Designing an antibody Fv against a HicB-like antitoxin

Our target is the HicB-like antitoxin of toxin-antitoxin system domain-containing protein from the Terrabacteria group, or possibly one domain of it.

Target sequence: MQKITSNLPLSYYMELKYQIILIPDPSGGYVATIEELPGCLSQGDSIEEALDNIAEAKELWLECTYENKQEIELPRTSGNFERYIIRYI

Starting Fv, numbered sequentially along each chain: VH: EVQLVESGGGLVQPGGSLRLSCAASGFTLRINMMHWVRQAPGKGLEWVAGIIPKLGRTYYADSVKGRFTISADTSKNTAYLQMNSLRAEDTAVYYCARPESGQSGILEYWGQGTLVTVSS VL: DIQMTQSPSSLSASVGDRVTITCRASQDSYFGFAWYQQKPGKAPKLLISWYDQLQSGVPSRFSGSGSGTDFTLTISSLQPEDFATYYCQQSYLDSSTFGQGTKVEIK

The two are predicted to dock like this:
Amino acid sequence: MQKITSNLPLSYYMELKYQIILIPDPSGGYVATIEELPGCLSQGDSIEEALDNIAEAKELWLECTYENKQEIELPRTSGNFERYIIRYI
Amino acid sequence: EVQLVESGGGLVQPGGSLRLSCAASGFTLRINMMHWVRQAPGKGLEWVAGIIPKLGRTYYADSVKGRFTISADTSKNTAYLQMNSLRAEDTAVYYCARPESGQSGILEYWGQGTLVTVSS
Amino acid sequence: DIQMTQSPSSLSASVGDRVTITCRASQDSYFGFAWYQQKPGKAPKLLISWYDQLQSGVPSRFSGSGSGTDFTLTISSLQPEDFATYYCQQSYLDSSTFGQGTKVEIK
Repeated sequence: MQKITSNLPLSYYMELKYQIILIPDPSGGYVATIEELPGCLSQGDSIEEALDNIAEAKELWLECTYENKQEIELPRTSGNFERYIIRYI
Repeated sequence: EVQLVESGGGLVQPGGSLRLSCAASGFTLRINMMHWVRQAPGKGLEWVAGIIPKLGRTYYADSVKGRFTISADTSKNTAYLQMNSLRAEDTAVYYCARPESGQSGILEYWGQGTLVTVSS
Repeated sequence: DIQMTQSPSSLSASVGDRVTITCRASQDSYFGFAWYQQKPGKAPKLLISWYDQLQSGVPSRFSGSGSGTDFTLTISSLQPEDFATYYCQQSYLDSSTFGQGTKVEIK
């Protein structure tokens, strides 16, 4: 794990576009996660709900990590908007 | 330095109530998740409850749902576990713990634990 | 509900031995997985997070591996200070489950 020492504002990180992984839950609904952000997870009864919830979780994750001066991994993929994929396990 | 200090454990009769406290320092509780994990004497670890203070969201193990309430007072940087309708099987050392990062239940920082004994 | 089964429940080994502890989940994991060490009278200590990520300050003789439902903690060369009970954990968004523990005794 590489430490990142940066003077960039929290708003810079809040605008980053991460790929969202949706995992269908056997009991119904979806779990959402962002692989670059360990522990950034949510769930919802629908894709839309899961995507809304992961956006909220991302904001909290970034705020917490930023204020704790911990490493924030940048998105591994590039793009102008958030994308998601569905991963079946 | 991240520190967690539990308090409020003790001896209580079945059906009774007890409130545990977890005083946090070295980080801001409001923006971090907090968990309670218990360990009965000679037994393994059992997750009990979690809270995301900023969002007001709480989660409970089935074994305590309806009897225990997790809460936080962010102005005091302290989390609580209100335990009602206590049973003998609730006898355990109770730890509060904070995740390594984010909203996970993977717990890097632990308190020393506080003993709760439920006995007639 | 996911159940976590550790094997063995206890073991004895000599200093320098390679020790392997396994953990089986009843369902495929897709959230988080970790290993903890606990010494008598102490809180658990996180050793490995996210399947194979060694925590800071944890000796490199500890390693984690596995995927799906089968996971392994390995101690490559057992040391006297490794006497402890070890727990696996699967972490879910709204819950968490620990294995029943493996007690490691030093001969």

All the structures and effects here are computed rather than measured, and real binding may differ.

We begin with L to K at position 55 of the heavy chain, which is predicted to weaken binding. This CDR-H2 leucine rests against target L60. Lysine still reaches L60 and adds a salt bridge to target E56, but that apparently does not make up for placing a charge beside a hydrophobic side chain. The starting design remains the current lead.

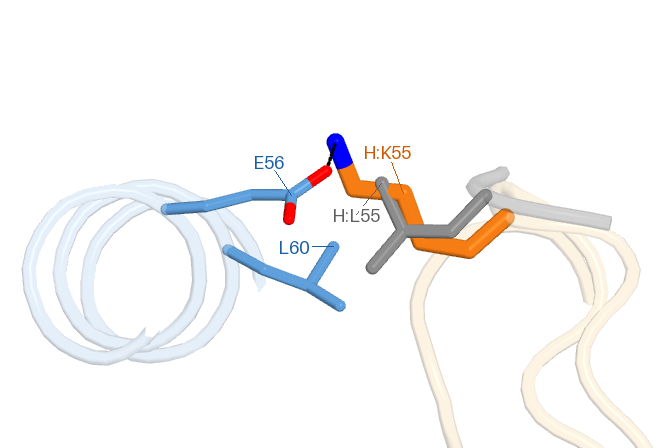
L to K at heavy position 55, with the old side chain in gray, the new one in orange, and target E56 and L60 in blue. The close-ups each come from a single predicted structure, whose polar contacts are dashed; only those that persist from model to model count as bonds in the text.

On the light chain, L to Y at position 93 outperforms the current lead in silico. The leucine, in CDR-L3, lies along target strand residues L41, S42 and Q43, whereas tyrosine contacts Q43 and V31. Elsewhere, heavy T28 gains a hydrogen bond to target E67, heavy Q103 meets target W61, and light Y30 meets target R87, so the benefit may come from a resettling of the whole interface. We carry this replacement forward.

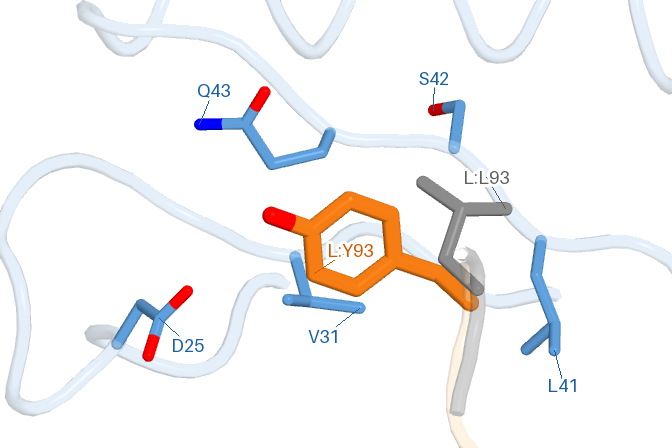
L to Y at light position 93, with target D25, V31, L41, S42 and Q43.

Next, N to W at heavy position 32 is predicted to strengthen binding. In CDR-H1, asparagine touches target C64 and hydrogen bonds to N68. Tryptophan covers both and hydrogen bonds to target E67, as the backbone of heavy T28 now does too. A broad ring with its own donor seems to suit this helical surface, even though heavy I31, E100 and Q103 lose contacts with target E67, Q70 and G39, respectively. This mutant becomes the current lead.

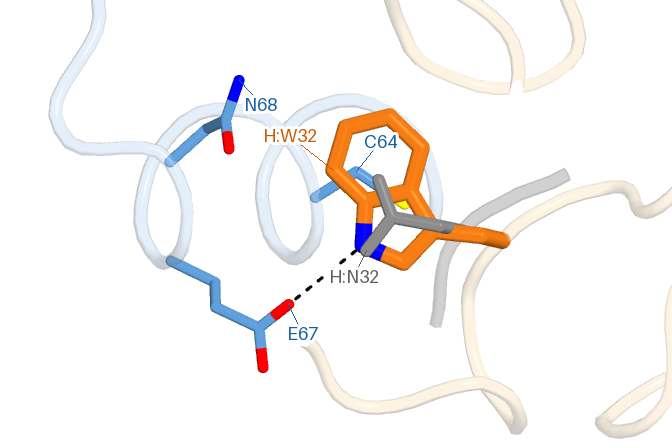
N to W at heavy position 32, with target C64, E67 and N68.

In CDR-H3, Q to V at heavy position 103 is expected to hurt. Glutamine contacts target L60, and valine contacts both L60 and A57, while light F31 loses touch with target V31. A short, branched side chain may lack the reach or polarity that this spot needs. We keep glutamine.

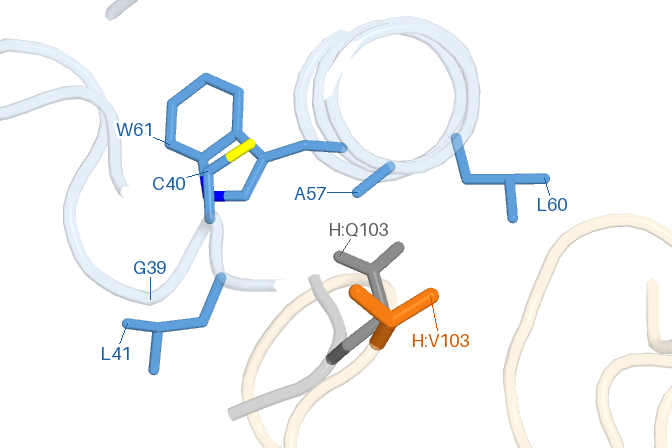
Q to V at heavy position 103, with target G39, C40, L41, A57, L60 and W61.

Back in CDR-H2, with L to Y at heavy position 55, predicted binding is stronger. In the current lead, leucine lies against target E56 and L60. Tyrosine preserves those contacts and adds a hydrogen bond to target E59. Heavy I31 also regains target E67, and light Y93 hydrogen bonds to target S42. Compared with the lysine we saw earlier, tyrosine plausibly fits this mixed surface better, offering a ring to the leucine and an uncharged hydroxyl to a glutamate. The replacement joins the current lead.

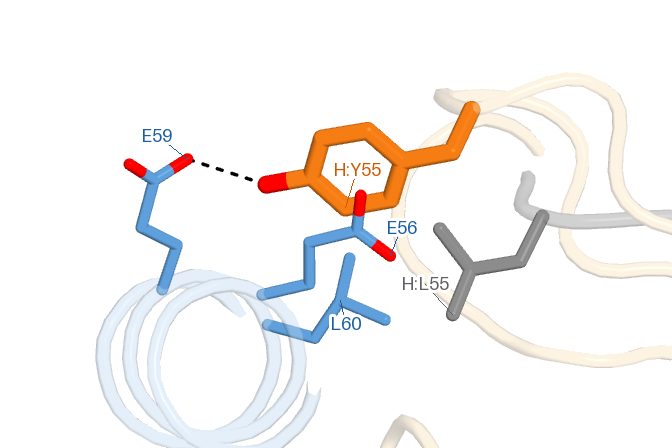
L to Y at heavy position 55, with target E56, E59 and L60.

Next door, K to Y at heavy position 54 is predicted to weaken binding greatly. Lysine forms salt bridges with target E59 and E63 while leaning on L60. Tyrosine retains only the L60 contact, and light Y93 and D94 lose their hydrogen bonds to target strand residues S42 and Q43. New contacts appear elsewhere, but the lost charge pairing is probably part of the cost. Lysine stays.

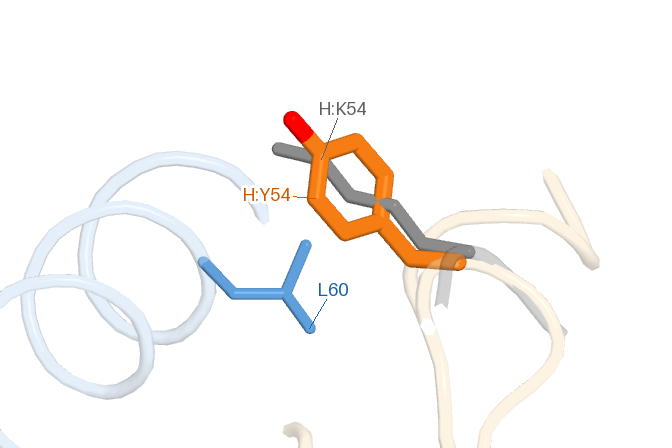
K to Y at heavy position 54, with target L60 and the old binder laid onto the new pose.

The mutant with R to M at heavy position 57 is predicted to bind far more weakly. This CDR-H2 arginine makes a salt bridge with target E56, which neutral methionine merely grazes. The light-chain hydrogen bonds to target S42 and Q43 also disappear. This suggests that the acidic helix favors a positive partner here, and we retain arginine.

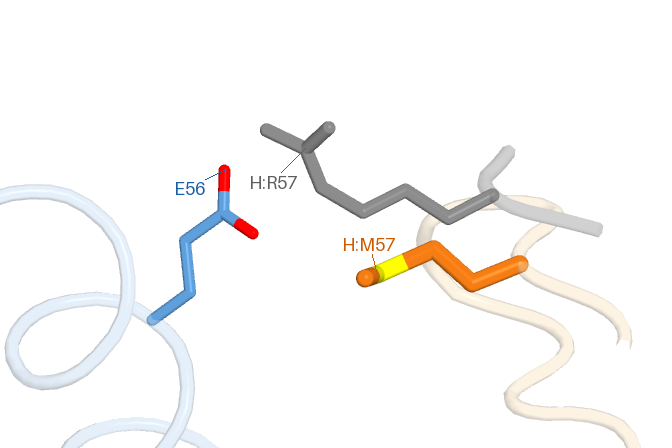
R to M at heavy position 57, with target E56.

In CDR-H1, T to R at heavy position 28 leaves predicted binding about the same. Threonine hydrogen bonds to target E67 through both backbone and side chain. Arginine keeps the backbone bond and makes a salt bridge, while the light-chain hydrogen bonds to the strand drop out. Gains and losses may simply balance, and the current lead stands.

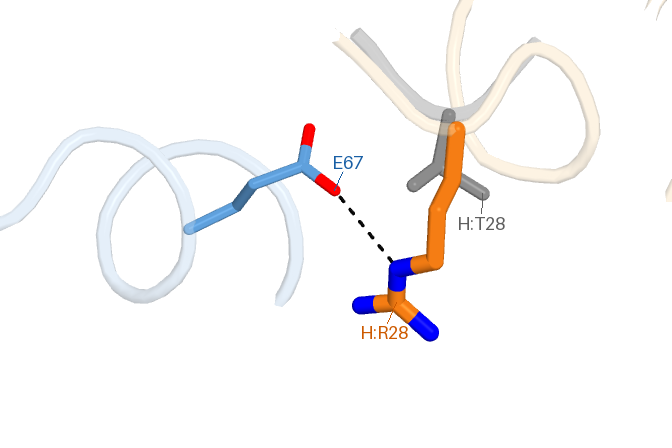
T to R at heavy position 28, with target E67.

Y to K at light position 93 performs on a par with the current lead in silico. Tyrosine sits against target S42 and Q43 and hydrogen bonds to S42. Lysine holds only Q43, and light D94 loses its bond to that residue, though light F31 picks up S42. So neither the ring nor those hydrogen bonds look essential. We continue with tyrosine.

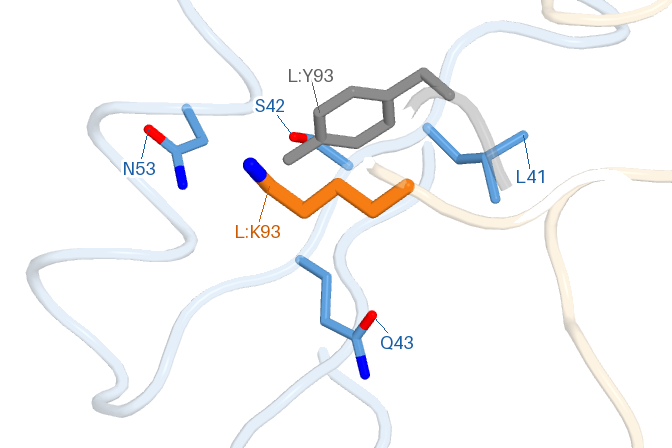
Y to K at light position 93, with target L41, S42, Q43 and N53.

Turning to CDR-L1, Y to T at light position 30 underperforms in silico. Tyrosine lies across target I23 and I89, whereas threonine makes no lasting contact. It is probably too small to cover this hydrophobic patch, even with light F31 now reaching I23. The replacement is dropped.

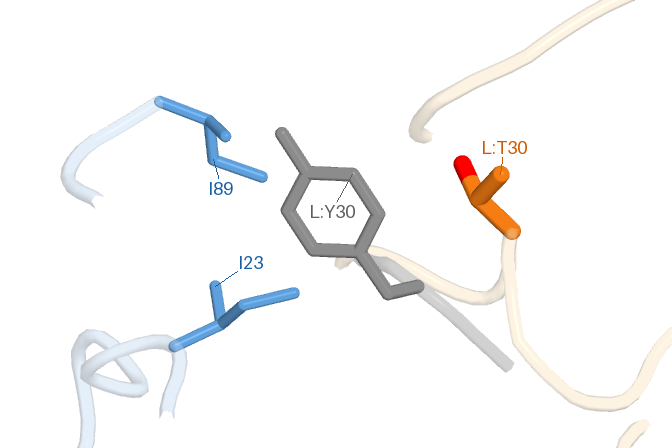
Y to T at light position 30, with target I23 and I89.

With G to P at heavy position 102, predicted binding is much weaker. This CDR-H3 glycine only skims target L60 and C64, and proline presses against both. Heavy R30 gains a salt bridge to target E63, but heavy T28 and I31 let go of target E67. The rigid ring may constrain the loop or shift the helix away from its CDR-H1 partners. Glycine remains.

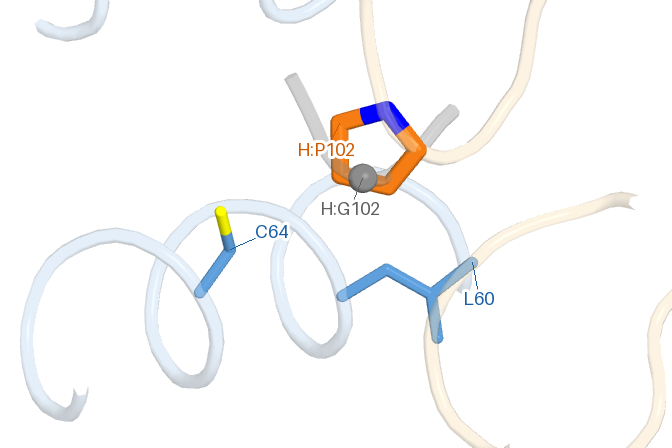
G to P at heavy position 102, with target L60 and C64.

Now take K to R at heavy position 54, which is expected to hurt severely. Like lysine, arginine forms salt bridges with target E59 and E63 and touches L60. Light D94 loses its bond to target Q43, but we have seen that happen without penalty, so the contacts do not explain this result. Positive charge alone is apparently not enough, and we keep lysine.

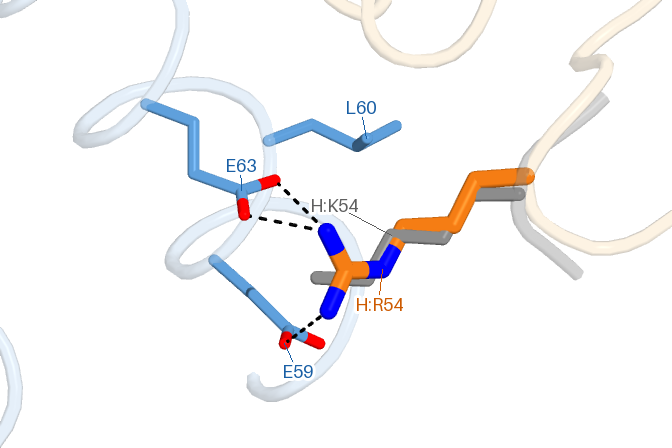
K to R at heavy position 54, with target E59, L60 and E63.

I to G at heavy position 52 underperforms by a wide margin in silico. Isoleucine makes only glancing contact with target L60, yet with glycine the antibody cannot be placed reliably on the target. There are no new contacts to interpret, but one possibility is that isoleucine supports the shape of CDR-H2. It stays in the current lead.

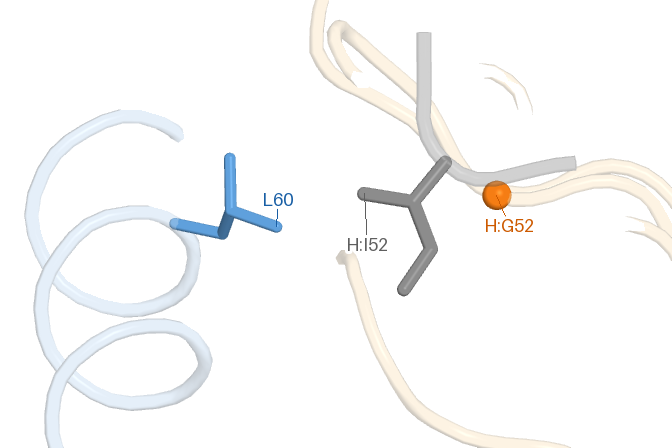
I to G at heavy position 52, with target L60.

The mutant with Y to N at light position 30 is predicted to bind more weakly. Where tyrosine rests on target I23 and I89, asparagine just brushes them, along with P24 and V31. As with threonine, the light-chain hydrogen bonds to the strand are lost, and a small polar side chain seems a poor match for the patch. Tyrosine is retained.

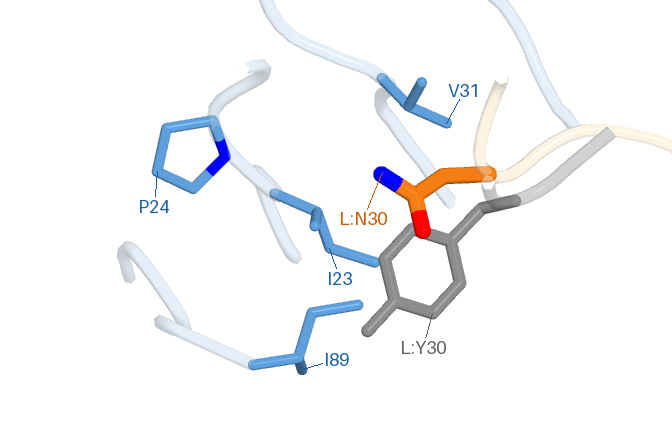
Y to N at light position 30, with target I23, P24, V31 and I89.

S to L at heavy position 101 makes little difference to predicted binding. This CDR-H3 serine hardly reaches target G39, while leucine settles against target W61 and C64. Heavy Q103 gains a backbone hydrogen bond with G39, but light W50 loses contact with that glycine, and the light-chain bonds to the strand go too. The added hydrophobic contact seems to bring no net benefit, so serine stays.

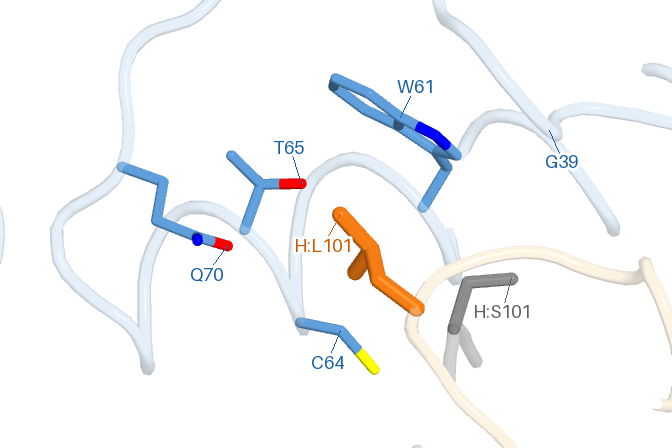
S to L at heavy position 101, with target G39, W61, C64, T65 and Q70.

The best design overall therefore combines L to Y at light position 93, N to W at heavy position 32 and L to Y at heavy position 55. It is predicted to bind far more tightly than the start, with a confidently modelled interface.

Final sequence: VH: EVQLVESGGGLVQPGGSLRLSCAASGFTLRIWMMHWVRQAPGKGLEWVAGIIPKYGRTYYADSVKGRFTISADTSKNTAYLQMNSLRAEDTAVYYCARPESGQSGILEYWGQGTLVTVSS VL: DIQMTQSPSSLSASVGDRVTITCRASQDSYFGFAWYQQKPGKAPKLLISWYDQLQSGVPSRFSGSGSGTDFTLTISSLQPEDFATYYCQQSYYDSSTFGQGTKVEIK

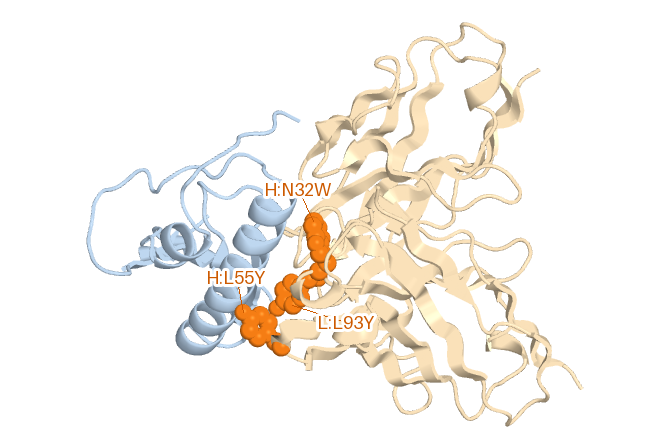
The whole final complex, with the target in pale blue, the binder in pale orange, and side chains that differ from the start as orange spheres.

So what does this target want? Along its acidic helix, the predictions favor lysine specifically at heavy 54, facing target E59 and E63, and arginine at heavy 57, facing E56. They favor aromatic side chains that can also hydrogen bond: heavy Y55 over target L60, and heavy W32 over target C64, with threonine or arginine at heavy 28 holding E67. On the light chain, they favor a large ring at position 30 against target I23 and I89, while position 93 accepts tyrosine or lysine beside target Q43.

The predictions also favor keeping heavy I52 and G102, however slight their contacts, along with heavy Q103. They argue against lysine at heavy 55, small polar residues at light 30 and giving up the CDR-H2 salt bridges, and they caution against assuming that an extra contact makes a better design.